The target is a putative pterin-4-alpha-carbinolamine dehydratase from Actinomycetota.

Target sequence: MSTPEGWREEDDALVREFELASFPAAIAFVSCVAELAERENHHPDIDIRYRRVTVRWTTHSEGGVTERDREMASRTSACEPT

Starting nanobody, numbered sequentially rather than by an antibody scheme: DVQLVESGGGLVHPGGSLRLSCAASGRTSDIFAMGWFRQAPGKDREFVAAIFVRIGIPYYADSVQGRFTISRDNDKNSVYLQMNSLKPEDTAVYYCAAVDVPPFYNNPDGYDYWGRGTQVTVSS

The predicted pose of the binder on its target:
């Protein structure tokens, strides 16, 4: 029920910015998120500015953030390199 | 559970080619990523290549970029590693790996299922 760690609720969406070590790392992060989205058939908005990636989860048919969006946000964070 | 079986290893001269295969069986429908790692004697296991299974985007270690190609057979849950222009430095045991949750693609700690390995030896 709570907003996942590192995410904020903004304009009826969960939003988080990720800074990767390089542009290839940013693209690899986005590819992991894309694999997740295809498996779950639920897709985020993604903005890529060089090494900075902003991911935005919402459920348009529900008009805002759902529990599914919170789960996807948590799984998105797992794509980040450790 | 997922079981992984590698094949295709062997002895080859420098400049030669080999094709490794990895067949996945068991609970394969939820596989997120598959990849190849290698370990030479006295060294840590190192990333070689990986592929996200649904979107089909491959990733390679810098040391093999342009020489190795990973591919996947969607119908069989098998992955292949075509290794061209082989060098003595490529000598290692090659392991197939898979995972059913998101990992960063090159981190061996992110993969839960591993094959037994297949030996590749590049020698003059």

Every structure and binding outcome here is computed, not measured.

## Design 1

The starting nanobody is the first working design. Its Phe32 (CDR1) packs against the target's helical Cys32, Glu35 and Leu36, and its Phe52 (CDR2) against Ser31, Cys32 and Glu35. What effect does F32Y/F52W have on binding?

Result: Predicted binding suffers badly, and the pair is dropped. The complex cannot be modelled with confidence. Enlarging both rings may crowd their shared patch, but neither change can be singled out.

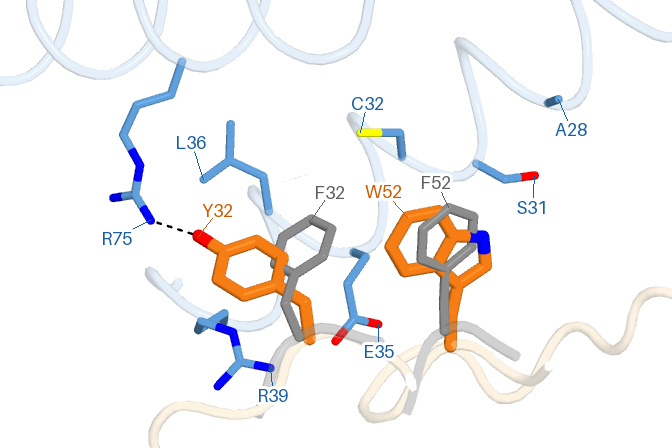
F32Y/F52W near target Cys32, Glu35 and Leu36, with old side chains in gray, new ones in orange and target residues in blue. Here and below, any dashes link polar atoms that lie close in one sampled model; the description keeps to bonds found in a majority of the models.

## Design 2

Binder Phe104 (CDR3) rests on the target's helical Ala28 and loop residue Pro81. How would binding shift with F104W?

Result: It would probably not shift, so Phe104 stays. Tryptophan keeps those contacts and reaches target Phe29. Binder Pro102 meets target Ala78, while binder Tyr59 stops packing on Ser31. There seems to be room for a larger ring, but little reward.

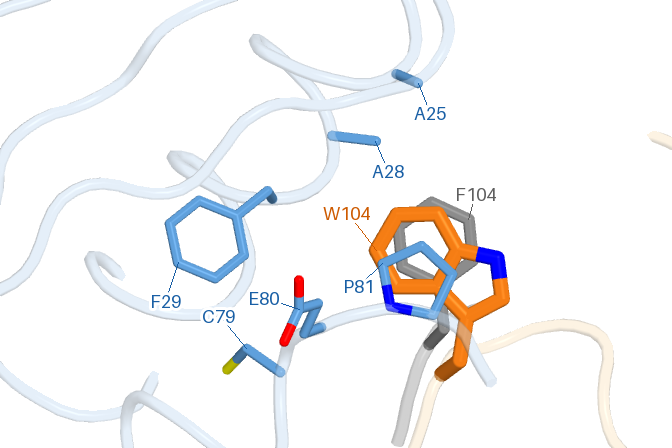
F104W with target Ala28, Phe29 and Pro81.

## Design 3

Binder Tyr59 (CDR2) packs on target Ala28 and Ser31 and hydrogen-bonds to the serine. Binder Asp100 (CDR3) makes a backbone hydrogen bond to target Arg39. Does Y59H/D100E raise, lower or preserve binding?

Result: It lowers predicted binding and is discarded. His59 retains only Ala28, Glu100 merely grazes Arg39, and binder Arg54 loses its salt bridge to target Glu35. The shorter ring and longer acid may each spoil a hydrogen bond's geometry.

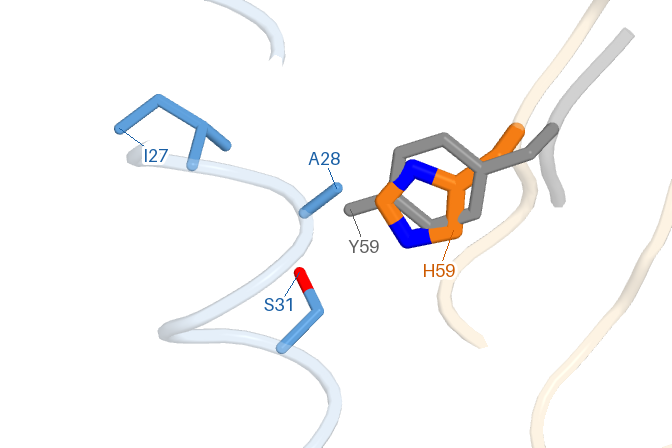
Y59H with target Ile27, Ala28 and Ser31.

## Design 4

Binder Phe32 covers target Cys32, Glu35 and Leu36. Binder Arg54 (CDR2) lies along target Glu35, Glu38 and Arg39, holding Glu35 by a salt bridge and a backbone hydrogen bond. Is F32R/R54G harmful or helpful?

Result: Harmful in the prediction, so it is left behind. Arg32 trades Cys32 and Leu36 for the like-charged Arg39, and Gly54 keeps only the backbone bond. Lost packing and charge repulsion probably outweigh the new contacts made by binder Pro102 and Phe104.

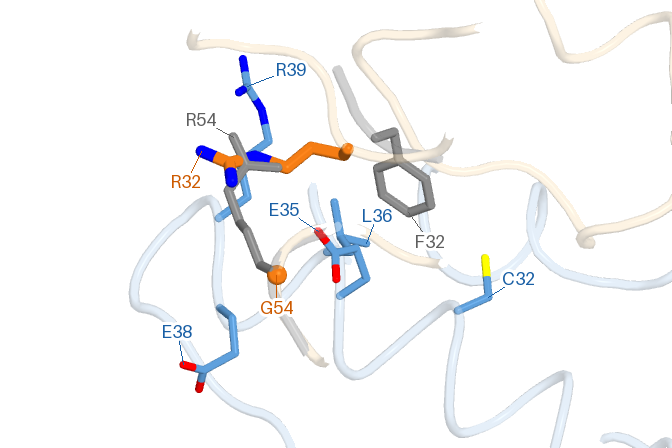
F32R/R54G with target Cys32, Glu35, Leu36, Glu38 and Arg39.

## Design 5

Binder Ile57 (CDR2) only brushes target Ser31. Is I57V an improvement over the working design?

Result: No, it is predicted to be on par, and Ile57 remains. Valine brushes the serine just as lightly, so the missing methyl group probably contributes little.

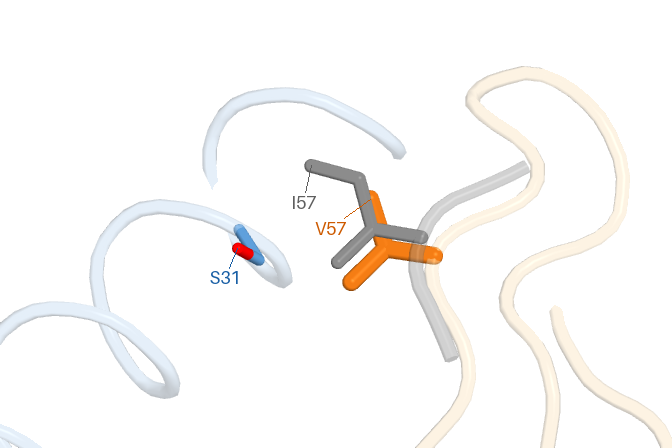
I57V beside target Ser31.

## Design 6

Binder Asp30 (CDR1) has a backbone hydrogen bond to target Arg39, while binder Tyr59 engages Ala28 and Ser31. Before D30N/Y59D goes on an order sheet, does it hurt binding?

Result: Yes, predicted binding suffers, and the pair is rejected. Asn30 scarcely reaches Arg39, and Asp59 keeps only Ala28. Binder Arg54 loses its side-chain hold on Glu35, though Phe104 gains target Thr82. Removing an acid near Arg39 and shortening the reach toward Ser31 could both contribute.

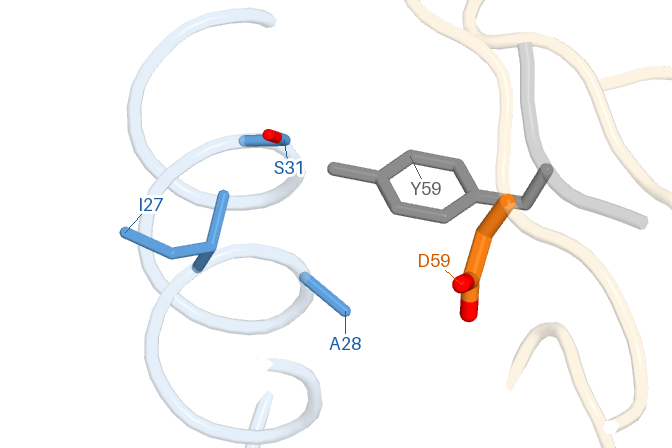
Y59D with target Ile27, Ala28 and Ser31.

## Design 7

Binder Phe32 and Phe52 both sit against target Cys32 and Glu35, with Phe32 also on Leu36 and Phe52 on Ser31. What does F32Y/F52Y do to binding?

Result: Modelled binding suffers, so neither change is kept. Tyr52 preserves its contacts, but Tyr32 leaves Cys32 and Leu36 to lie on Glu35 and Arg39. This suggests that a hydroxyl suits the nonpolar patch poorly.

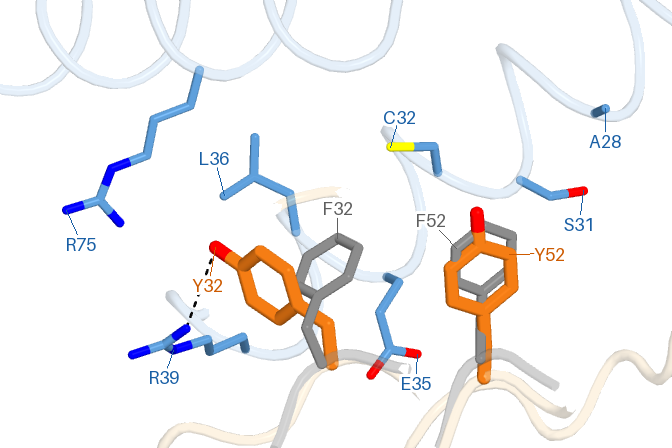
F32Y/F52Y with target Ser31, Cys32, Glu35, Leu36 and Arg39.

## Design 8

Binder Ile55 (CDR2) packs on target Ser31, Ala34 and Glu35, with a backbone hydrogen bond to Glu35. Binder Tyr59 contacts Ala28 and Ser31. How would binding respond to I55L/Y59N?

Result: It would probably hold steady, and the working design stands. Leu55 keeps the backbone bond and swaps Ser31 for Glu38, while Asn59 barely reaches Ala28. Binder Ile57 settles on Ser31 and Phe104 on Thr82, but Arg54 loses its Glu35 salt bridge. Gains and losses may cancel.

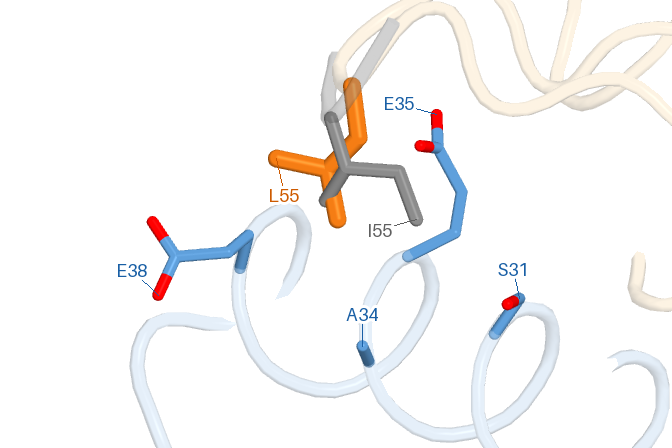
I55L with target Ser31, Ala34, Glu35 and Glu38.

## Design 9

In the binder's CDR3, Phe104 and Tyr105 both lean on target Ala28, and Phe104 also on Pro81. Does F104V/Y105V raise, lower or preserve binding?

Result: It lowers computed binding and is set aside. Val104 holds only Pro81, Val105 has no lasting contact, and the Arg54 salt bridge disappears. Valines are probably too short to cover Ala28 as the rings do.

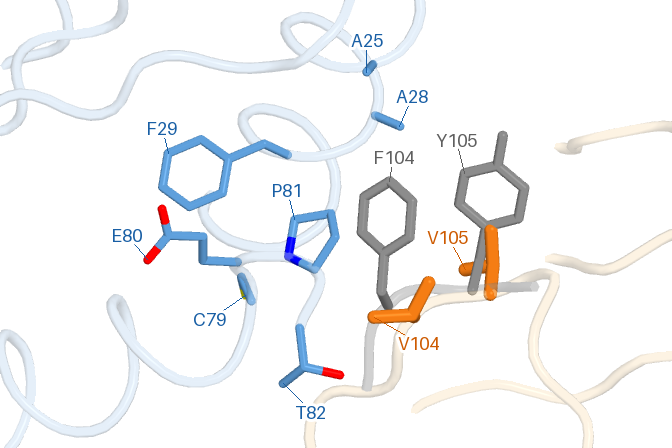
F104V/Y105V with target Ala28, Phe29 and Pro81.

## Design 10

Binder Phe52 packs on target Ser31, Cys32 and Glu35, and binder Ile55 on Ser31, Ala34 and Glu35. Does F52L/I55L help or harm the complex?

Result: Neither; the prediction is roughly neutral, and the pair is not adopted. Leu52 gives up Cys32, while Leu55 again moves toward Glu38. Binder Ile57 and Pro102 gain packing, Tyr59 switches its hydrogen bond to the Ala28 backbone, and Arg54 loses its salt bridge. The new packing may offset the missing ring.

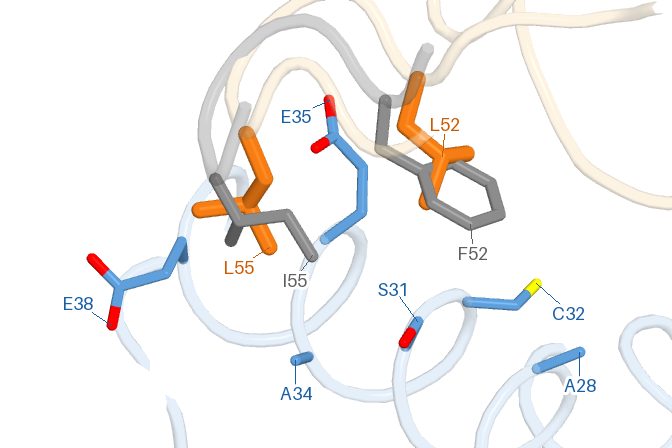
F52L/I55L with target Ser31, Cys32, Ala34, Glu35 and Glu38.

## Design 11

Binder Phe32 lies on target Cys32, Glu35 and Leu36, and binder Asp100 bonds to Arg39 through the backbone. Does F32K/D100P improve on the working design?

Result: No, it is a large predicted step backward and is dropped. No reliable binding arrangement emerges. Lysine would bring charge to a nonpolar patch near Arg39, and proline could distort CDR3, so either might be responsible.

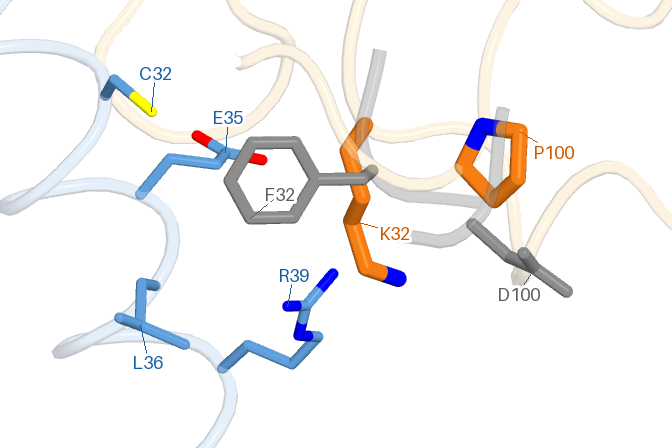
F32K/D100P with target Cys32, Glu35, Leu36 and Arg39.

## Design 12

Binder Phe52 contacts target Ser31, Cys32 and Glu35, and binder Phe104 contacts Ala28 and Pro81. Would ordering F52Y/F104Y mean giving up any binding?

Result: No, it is essentially neutral in the model, and the working design stays. Both tyrosines reproduce the old contacts, so these sites appear to tolerate a hydroxyl. That points toward F32Y as the trouble in Design 7.

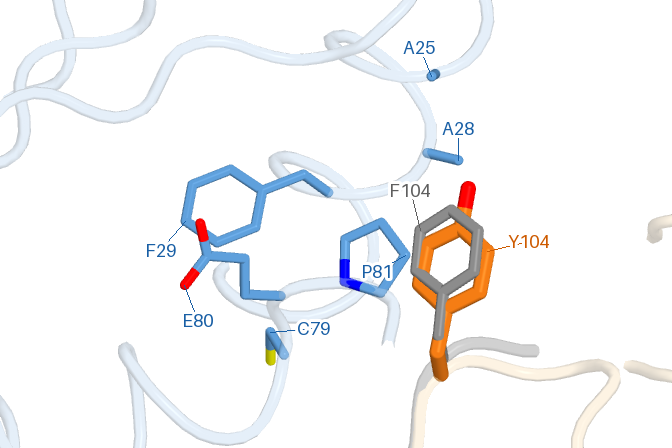
F104Y with target Ala28, Phe29 and Pro81.

## Design 13

Binder Phe52 sits on target Ser31, Cys32 and Glu35, while binder Val101 (CDR3) only skims Arg39. How does F52Y/V101E affect binding?

Result: Predicted binding improves, and this becomes the working design. Tyr52 keeps the same contacts, while Glu101 forms salt bridges with the target's helical Arg39 and Arg75. Pairing an acid with these positive charges is the likely reason, although V101E is not tested alone.

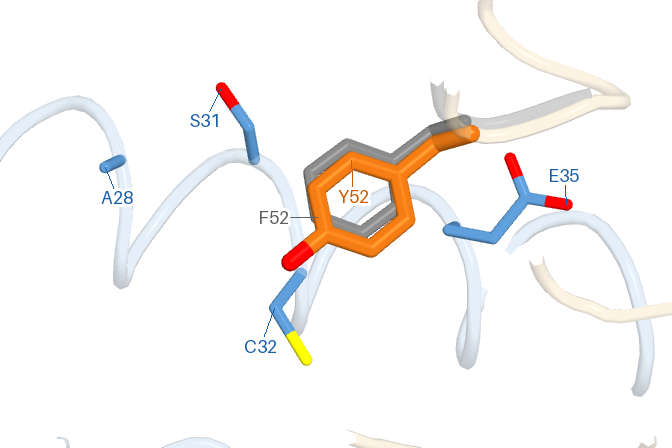
F52Y with target Ala28, Ser31, Cys32 and Glu35.

## Design 14

Binder Ile55 still packs on target Ser31, Ala34 and Glu35. How would binding shift with I55L on its own?

Result: It would probably strengthen, and the change is carried forward. Leu55 lies along Ala34, Glu35 and Glu38, leaving Ser31 to binder Ile57. Binder Val53 gains a backbone hydrogen bond to Glu35, and Phe32 reaches Arg39. Arg54 loses its salt bridge but also its close approach to the like-charged Arg39.

Leucine's branching may seat CDR2 better on the helix. In Designs 8 and 10, the accompanying changes or the different background may have hidden that benefit.

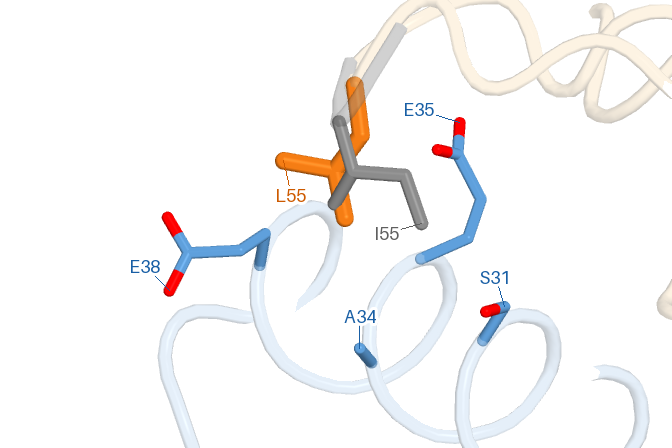
I55L with target Ser31, Ala34, Glu35 and Glu38.

## Design 15

Binder Val53 (CDR2) makes a backbone hydrogen bond to target Glu35, and binder Pro103 (CDR3) lightly touches Cys32 and Ala78. Does V53W/P103A raise, lower or preserve binding?

Result: It raises predicted binding greatly, giving a new working design. Trp53 and Ala103 make the same contacts as their predecessors. Binder Glu101's salt bridge to Arg39 is favored, while Phe32 leaves that arginine. The contacts do not explain so large a gain; altered loop shape is one possibility, and neither change can claim it alone.

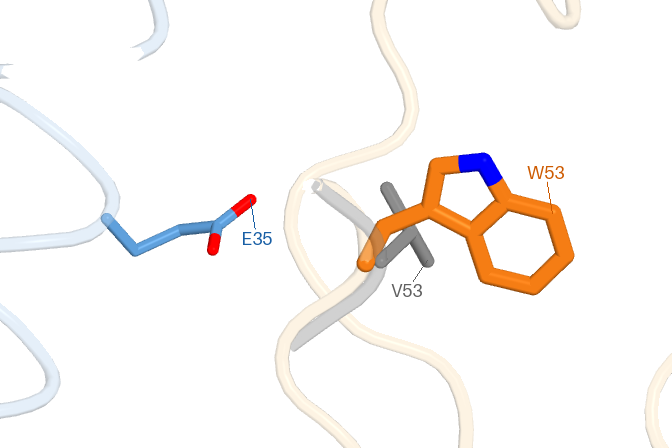
V53W beside target Glu35.

## Design 16

Binder Trp53 holds target Glu35 through the backbone, and binder Ala103 grazes Cys32 and Ala78. Is W53R/A103V harmful or helpful?

Result: Neither; it is predicted to be about neutral and is not kept. Both new residues repeat the old contacts. Binder Arg54 returns to packing on Glu35, close to Arg39's charge, and Tyr59 loses its packing on Ser31. Neither tryptophan nor alanine seems uniquely required here.

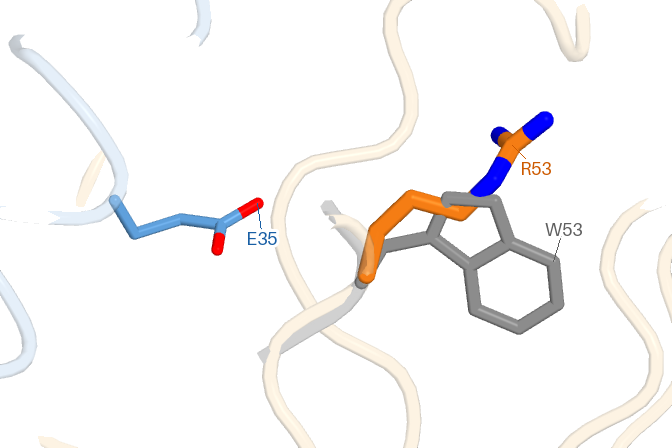
W53R beside target Glu35.

## Design 17

Binder Leu55 packs on target Ala34, Glu35 and Glu38, and binder Tyr105 on Ala28. Is L55W/Y105F better than the working design?

Result: No, it is predicted to be a long step backward and is discarded. Trp55 keeps leucine's contacts and adds a hydrogen bond to the Ala34 backbone. Phe105 stays on Ala28, while binder Arg54 stops packing on Arg39. These contacts hardly explain the drop, though tryptophan's bulk or the lost hydroxyl could matter.

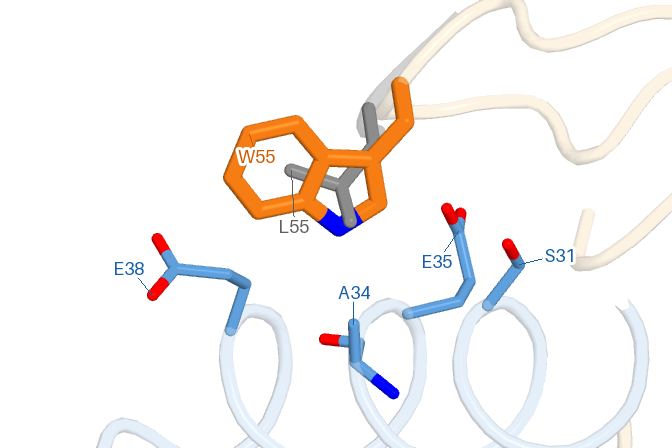
L55W with target Ser31, Ala34, Glu35 and Glu38.

## What does this target want from a binder?

The best overall is Design 15, carrying F52Y/V53W/I55L/V101E/P103A. It has a confidently modelled interface and is predicted to bind far better than the starting nanobody.

Final sequence: DVQLVESGGGLVHPGGSLRLSCAASGRTSDIFAMGWFRQAPGKDREFVAAIYWRLGIPYYADSVQGRFTISRDNDKNSVYLQMNSLKPEDTAVYYCAAVDEPAFYNNPDGYDYWGRGTQVTVSS

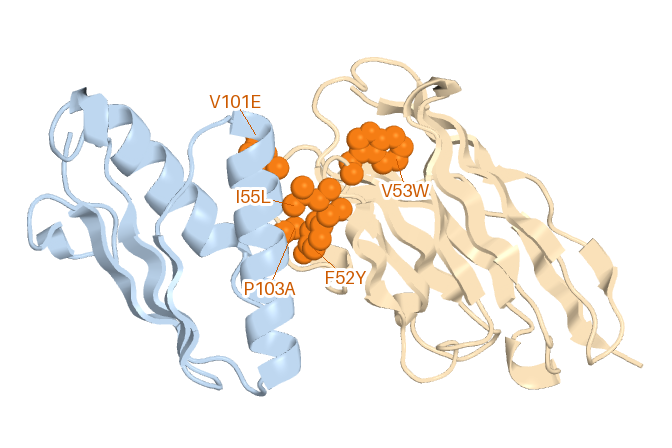
The whole final complex, with the target in pale blue, the binder in pale orange and side chains that differ from the start as orange spheres.

The predictions favor covering the target's helical surface from Ala28 to Arg39. On the binder, that means phenylalanine at 32 against Cys32 and Leu36, tyrosine or phenylalanine at 52, and leucine at 55 along Ala34, Glu35 and Glu38. Tyr59 and aromatic rings at 104 and 105 cover the Ala28 end, with several ring types tolerated at 104.

They also favor backbone hydrogen bonds from binder positions 53 to 55 to target Glu35, whereas the Arg54 salt bridge appears dispensable. Target Arg39 suits acidic neighbors: the binder's Asp30 and Asp100, and Glu101, which also reaches Arg75. Trp53 with Ala103 is favored as a pair, though arginine with valine does about as well.

The predictions argue against polar or positive replacements for binder Phe32, shrinking both 104 and 105, and combining Trp55 with Phe105. Replacing Asp30 or Asp100 also accompanies weaker predicted binding. All these warnings come from paired changes, so individual blame remains uncertain.